# Side-chain swaps in an antibody Fv against a bacterial thioesterase

The antibody covers a patch of a bacterial thioesterase made of several β-strands, their neighboring loops and a helical stretch near the C-terminus. This surface mixes acidic, basic and nonpolar side chains. All structures and binding outcomes here come from computation, not from measurement.

Target sequence: MPRVFTQTFTVPPDAIDELRHVNNLKYLAWMQDVAIAHSTARGWPLERYLRSGAGFVVRSHAIEYRRPAFLGEEIALHTWVAGFGQRSSPRKYLFRRTRDNQILATAETGWVFVDFRSGQPRDIPDDLRAAFEVVPPEEEEALLAA

Starting Fv: VH: QVQLQESGPGLVKPSETLSLTCTVSGFSLTEFDMHWVRQAPGKGLEWLGVIRYDGNAKYNTPFTSRLTISVDTSKNQFSLKLSSVTAADTAVYYCAREIFSDLRHWGQGTLVTVSS VL: EIVLTQSPDFQSVTPKEKVTITCRASQSISQKLHWYQQKPDQSPKLLIKHAEDLFSGIPSRFSGSGSGTDFTLTINSLEAEDAATYYCQQFSIDSFTFGQGTKLEIK

A model of the two together, with the target as the first chain:
Amino acid sequence: MPRVFTQTFTVPPDAIDELRHVNNLKYLAWMQDVAIAHSTARGWPLERYLRSGAGFVVRSHAIEYRRPAFLGEEIALHTWVAGFGQRSSPRKYLFRRTRDNQILATAETGWVFVDFRSGQPRDIPDDLRAAFEVVPPEEEEALLAA
Amino acid sequence: QVQLQESGPGLVKPSETLSLTCTVSGFSLTEFDMHWVRQAPGKGLEWLGVIRYDGNAKYNTPFTSRLTISVDTSKNQFSLKLSSVTAADTAVYYCAREIFSDLRHWGQGTLVTVSS
Amino acid sequence: EIVLTQSPDFQSVTPKEKVTITCRASQSISQKLHWYQQKPDQSPKLLIKHAEDLFSGIPSRFSGSGSGTDFTLTINSLEAEDAATYYCQQFSIDSFTFGQGTKLEIK
């Protein structure tokens, strides 16, 4: 099973701002959606986190917008787990336009695993760690070079 | 396989221009930010500047008047020129490739001595 | 300009000890800080990303923590091969800065 999770979608009209480009805030929404989809595909849908009483919350996002995207363009959004700390996990994203293979944006999310009742960070369980394969550096670099 | 190799003269006279080239292989410079870092003998790492994927360069403040970083994507090379050098510019010079904010791949470094 | 100040500059250490190195930023940098290891006559190598994310292939005895202005690199049970100079590095869109370095030597 691929370590990198990919969703392909077409830029819809509701993503376009007054400047006729994709609204930069829409990238955050797509990042959230693809992360949830990846976790679900690995056997950790929201319902499993809720049953366990713990889950990931965002500590940080970093996004670099390289090139604009336009209505009707097809985007391949790649996402992967880049590591596991004791209580945290970085997730990375690559937005690539399929027509010309140009990178539109890159991003990272810092996730912290927290107990839902106390709100305090806690150790990421072994079965959760095992559900995701951490992408090795050479595969990550190959995605960027493609 | 990603490789970075610094090259240039090992000895430069004071007041002259230090010129170095980093030749890369295993990737294209068109999508990556590339850096120069130096290290004076027995001292710490000093960031010099970056040339970004789009060809724009940014320089560490003390070097803005003397430093030029440029890229030639057709030759898989980027280069450094540091004008008006003094003995304080004696260092090992490294080129490095940035991946998601970190300096992931480094050349082996080349020593440049500024001496009469 | 953001200045990173490491402490200590130098430490003589014994194998199996727990070693702690600190890095203080002159202003808040959130978690935009990486740690590098440099052994003699070698290029630096990435150890930890974003203050606490262990890079692939780095032994689990290394850990990092911190946010804002105060950051810590910990080696929980020192190995002889960990004798090196350690650098913290902050990053921003326009610039990078390194701390002055912390040299660890085996007693």

Numbering runs sequentially along each chain rather than following an antibody scheme. Each candidate makes one swap in the current lead, initially the starting Fv, and is compared with it.

## Heavy-chain Arg104Phe

Arg104Phe, in CDR-H3, is disfavored by the calculation. Although close to positively charged target Lys92, the arginine forms salt bridges with target Glu140 and Glu141. The candidate has no reliable pose, but losing those charge pairs is a likely cost.

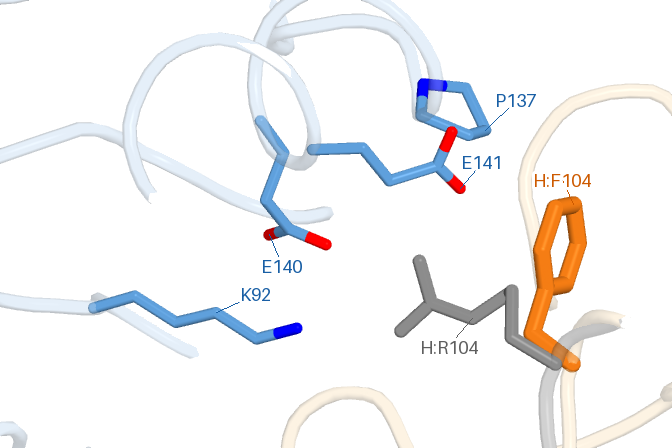
Heavy-chain Arg104Phe is overlaid on the earlier pose, with the old side chain gray, the new one orange and target Lys92, Pro137, Glu140 and Glu141 blue. Here and below, any dashes link polar atoms that lie close in one sampled model; the description keeps to bonds found in a majority of the models.

## Heavy-chain Glu31Pro

With Glu31Pro in CDR-H1, the Fv is less likely to bind, by the model. The glutamate pairs with target Arg66 and Arg67, makes a backbone hydrogen bond to Arg66 and rests against target Ile103. Proline's placement is uncertain, but it offers no polar side chain and may constrain the loop.

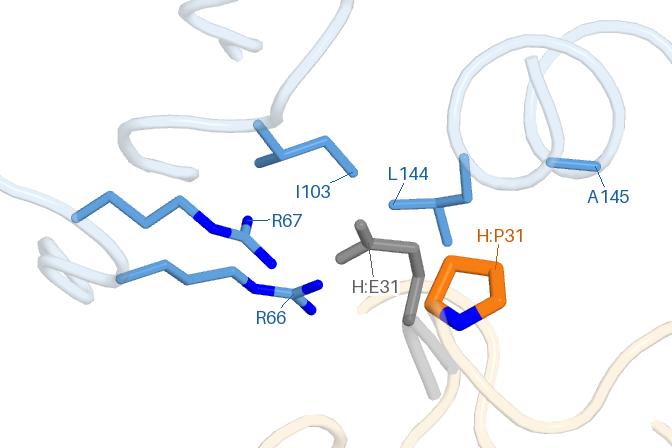
Heavy-chain Glu31Pro is shown with target Arg66, Arg67 and Ile103.

## Light-chain Glu52Gln

The CDR-L2 swap Glu52Gln is computed to be unfavorable. Glutamate makes a salt bridge to target Arg59 and a hydrogen bond to target Ser88. Glutamine's contacts are unresolved, but its similar size suggests that the missing charge matters.

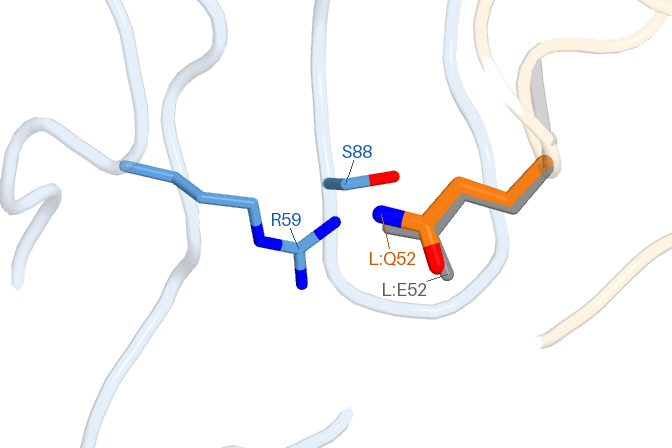
Light-chain Glu52Gln is overlaid on the earlier pose beside target Arg59 and Ser88.

## Heavy-chain Glu31Ala

Glu31Ala is predicted to destabilize the complex. No dependable pose emerges. A methyl group presumably gives up the salt bridges to target Arg66 and Arg67 without offering any polar contact in return.

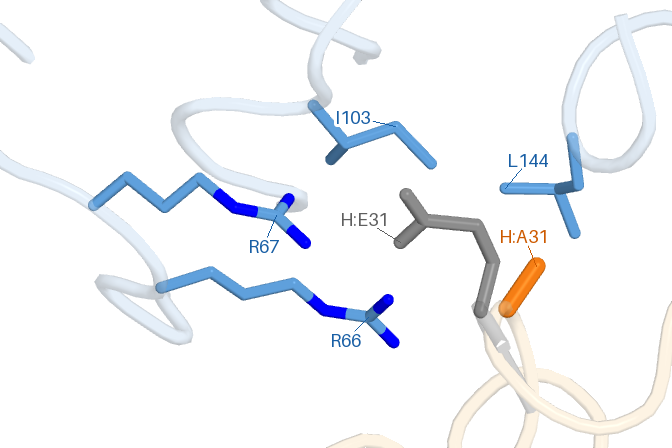
Heavy-chain Glu31Ala is overlaid on the earlier pose near target Arg66, Arg67 and Ile103.

## Heavy-chain His105Glu

The calculation disfavors His105Glu in CDR-H3. Histidine lies against target Glu141 and hydrogen-bonds to it. The new glutamate cannot be placed with confidence, though it would plausibly repel that acidic partner.

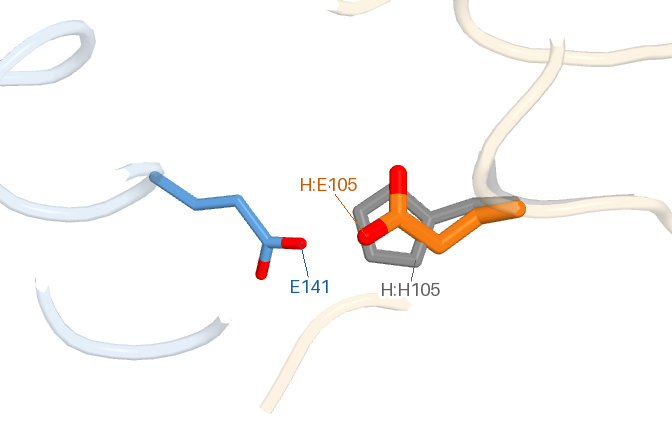
Heavy-chain His105Glu is overlaid on the earlier pose next to target Glu141.

## Heavy-chain Phe100Tyr

Phe100Tyr, also in CDR-H3, makes binding less likely in the model. Phenylalanine nestles among target Trp80, Lys92, Thr106 and Glu108 on the strands and Glu140 and Leu144 on the helix. The added hydroxyl may not fit there, although no trustworthy pose confirms this.

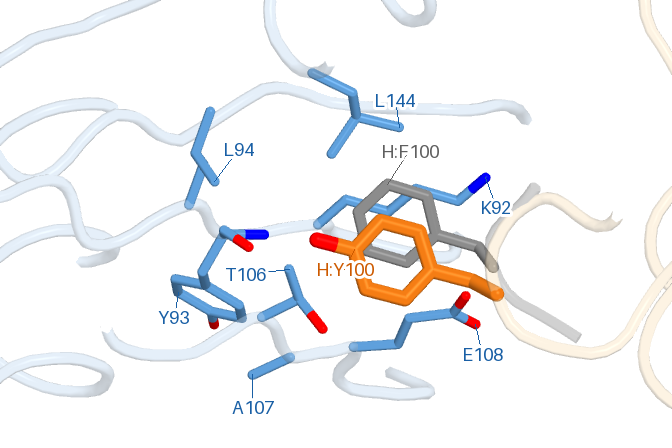
Heavy-chain Phe100Tyr is overlaid on the earlier pose among target Lys92, Thr106, Glu108 and Leu144.

## Heavy-chain Phe100Trp

Phe100Trp is computed to be unfavorable. The indole's contacts are uncertain, but it may be too bulky for the space phenylalanine occupies between the target's strands and helix.

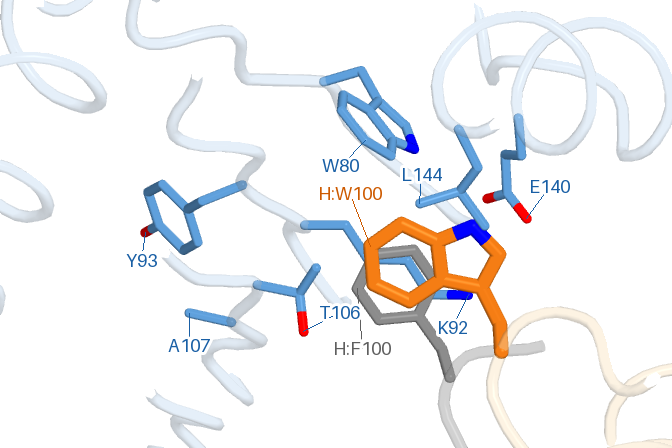
Heavy-chain Phe100Trp appears with target Trp80, Lys92, Thr106 and Leu144.

## Heavy-chain Phe100His

The model predicts that Phe100His destabilizes the complex, and it settles on no clear pose. A smaller, more polar ring probably replaces phenylalanine poorly against target Trp80 and Leu144.

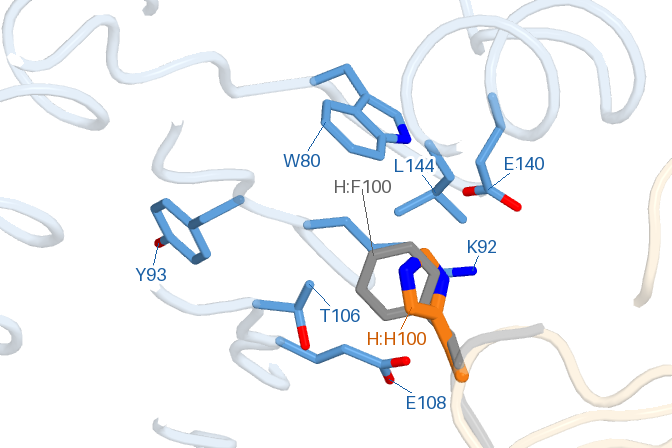
Heavy-chain Phe100His is overlaid on the earlier pose among target Trp80, Lys92, Thr106 and Leu144.

## Light-chain His50Tyr

His50Tyr, in CDR-L2, is disfavored by the calculation, so the starting Fv remains the current lead. Histidine only grazes target Glu108, and tyrosine has no reliable placement. The contacts do not explain this result.

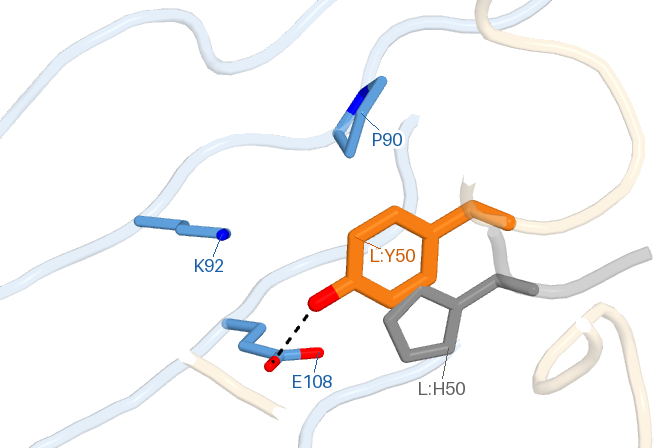
Light-chain His50Tyr is shown with target Pro90, Lys92 and Glu108.

## Heavy-chain Glu31Lys

Glu31Lys is favored by the calculation, and this candidate becomes the current lead. The position loses its salt bridges to target Arg66 and Arg67 and its contact with Ile103, but keeps the backbone hydrogen bond to Arg66. Lysine lies against target Ala145 and hydrogen-bonds to the backbone of Ala145 and Ala146. These links to the target's C-terminal end apparently outweigh both the lost pairs and the like charge of nearby target Arg96.

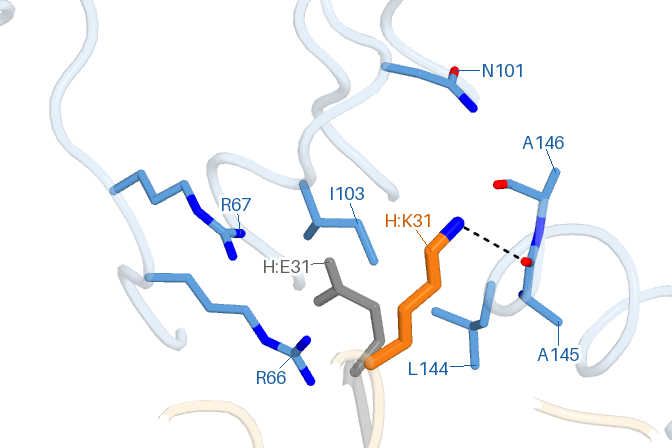
Heavy-chain Glu31Lys appears with target Arg66, Arg67, Ala145 and Ala146.

## Heavy-chain Arg104Asn

Arg104Asn leaves the Fv far less likely to bind, by the model. Its pose is uncertain, but short, neutral asparagine cannot reproduce the salt bridges to target Glu140 and Glu141. As with phenylalanine here, the lost positive charge is the probable cause.

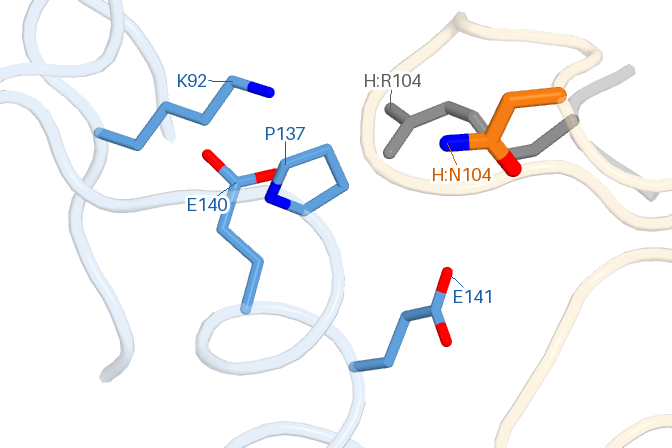
Heavy-chain Arg104Asn is shown near target Lys92, Glu140 and Glu141.

## Heavy-chain Lys31Met

Lys31Met is computed to be strongly unfavorable, and no dependable structure results. Methionine has much of lysine's reach but lacks the amino group for bonding to the backbone of target Ala145 and Ala146. Together with proline and alanine, it suggests that this position needs a charged or polar tip.

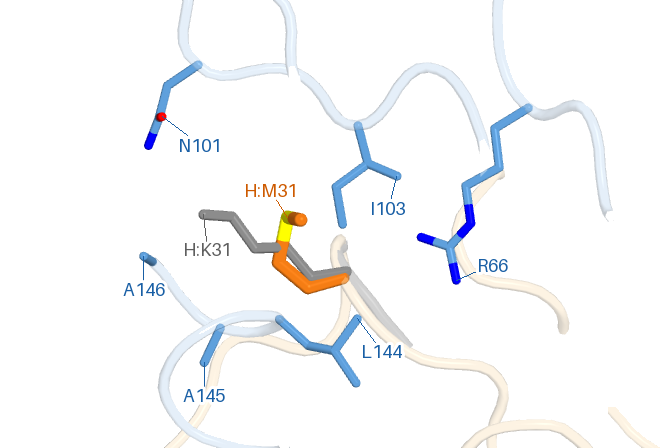
Heavy-chain Lys31Met is overlaid on the earlier pose near target Arg66, Ala145 and Ala146.

## Heavy-chain Phe32Trp

In CDR-H1, Phe32Trp is predicted to destabilize the complex greatly. Phenylalanine rests on target Leu144 and Ala145. The larger ring may crowd that helix, though its own contacts cannot be assigned.

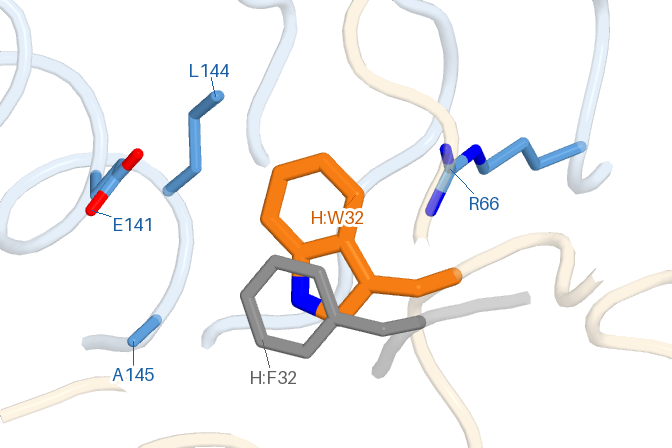
Heavy-chain Phe32Trp appears beside target Arg66, Glu141, Leu144 and Ala145.

## Light-chain Ile93Ser

Ile93Ser, in CDR-L3, is computed to be roughly neutral and is not carried forward. Neither side chain makes a consistent contact with the target, which fits the lack of change.

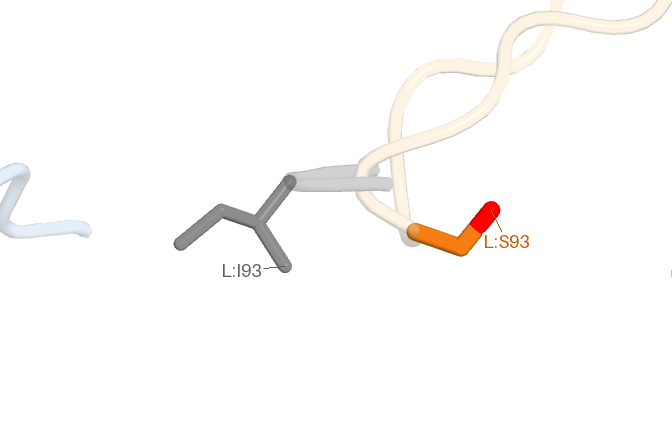
Light-chain Ile93Ser is shown with the old binder overlaid on the new pose and no target residue close enough to draw.

## Heavy-chain Ile99Phe

The CDR-H3 swap Ile99Phe is predicted to stabilize the complex and joins the current lead. Isoleucine touches target Glu141 and Leu144. Phenylalanine keeps both and also reaches target Lys92 and Glu140, probably filling the space between helix and strands more fully.

Other contacts shift too. Light-chain Lys49 gains a hydrogen bond to the backbone of target Ala82, light-chain Glu52 regains its bond to target Ser88, and light-chain Asp53 meets target Gly83. Heavy-chain Lys31 loses its backbone bond to target Arg66, and heavy-chain Phe100 no longer touches target Glu140 or Leu144.

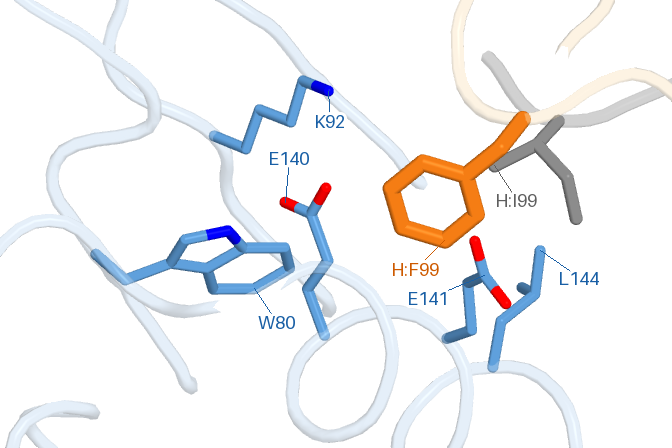
Heavy-chain Ile99Phe is shown among target Trp80, Lys92, Glu140, Glu141 and Leu144.

## Light-chain Asp53Val

The calculation strongly favors Asp53Val in CDR-L2, making this candidate the current lead. Aspartate touches only target Gly83, whereas valine fits against target Gly83, Phe84 and Pro90. This largely nonpolar patch likely suits a branched hydrocarbon better than a carboxylate, which is costly to remove from water.

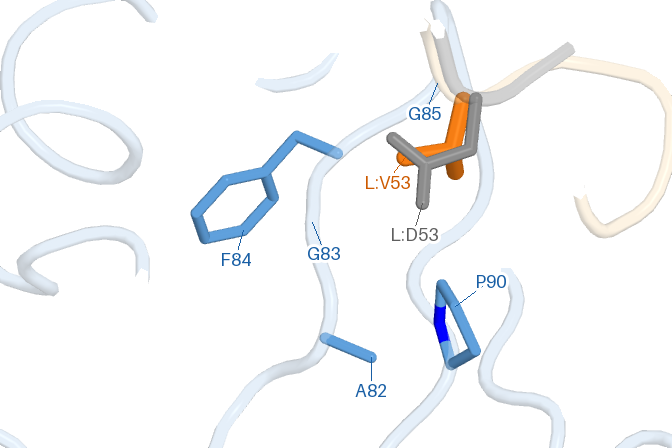
Light-chain Asp53Val appears with target Gly83, Phe84 and Pro90.

## Heavy-chain Phe99Tyr

With Phe99Tyr, binding is less likely by the model, and the current lead stands. In that lead, phenylalanine contacts target Trp80, Glu140, Glu141 and Leu144. Tyrosine keeps the helix contacts and adds a hydrogen bond to the backbone of Glu140, but both it and heavy-chain Phe100 lose touch with target Trp80. The new bond seems not to repay the lost aromatic packing.

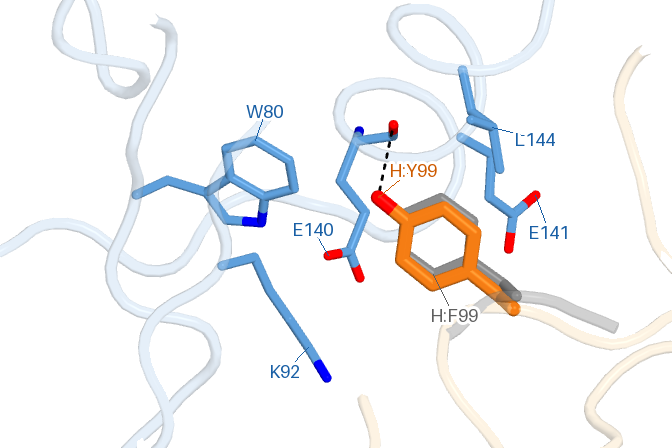
Heavy-chain Phe99Tyr is shown with target Trp80, Glu140, Glu141 and Leu144.

## Heavy-chain Glu31Lys and Ile99Phe with light-chain Asp53Val

The top-ranked design carries these three swaps. By the model, it is far more likely to bind than the starting Fv, and its interface is predicted with confidence.

Final Fv: VH: QVQLQESGPGLVKPSETLSLTCTVSGFSLTKFDMHWVRQAPGKGLEWLGVIRYDGNAKYNTPFTSRLTISVDTSKNQFSLKLSSVTAADTAVYYCAREFFSDLRHWGQGTLVTVSS VL: EIVLTQSPDFQSVTPKEKVTITCRASQSISQKLHWYQQKPDQSPKLLIKHAEVLFSGIPSRFSGSGSGTDFTLTINSLEAEDAATYYCQQFSIDSFTFGQGTKLEIK

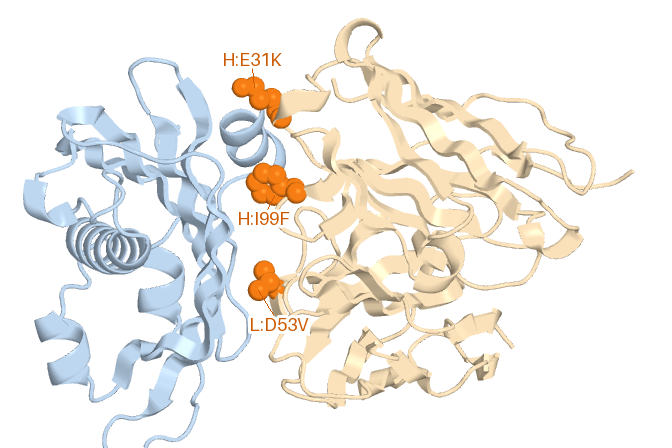
The whole final complex shows the target in pale blue, the binder in pale orange and the side chains that differ from the start as orange spheres.

## What this target wants from a binder

The predictions favor a nonpolar core. Phenylalanines at heavy-chain 99 and 100 meet target Trp80, with the first also covering the helix and the second the strands. Heavy-chain Phe32 rests on target Leu144 and Ala145. At light-chain 53, a small hydrophobic side chain such as valine suits target Gly83, Phe84 and Pro90.

Around that core, they favor well-matched polar groups. Heavy-chain Arg104 pairs with target Glu140 and Glu141, heavy-chain His105 hydrogen-bonds to target Glu141, and heavy-chain Lys31 reaches the target's C-terminal backbone. Glutamate is preferred to glutamine at light-chain 52, although in the final model it hydrogen-bonds to target Gln86 and Ser88 rather than pairing with Arg59.

The calculations argue against tryptophan at heavy-chain 32 or 100, tyrosine at heavy-chain 99 or 100 or light-chain 50, and histidine at heavy-chain 100. They also disfavor nonpolar residues at heavy-chain 31, neutral ones at heavy-chain 104 and an acid at heavy-chain 105.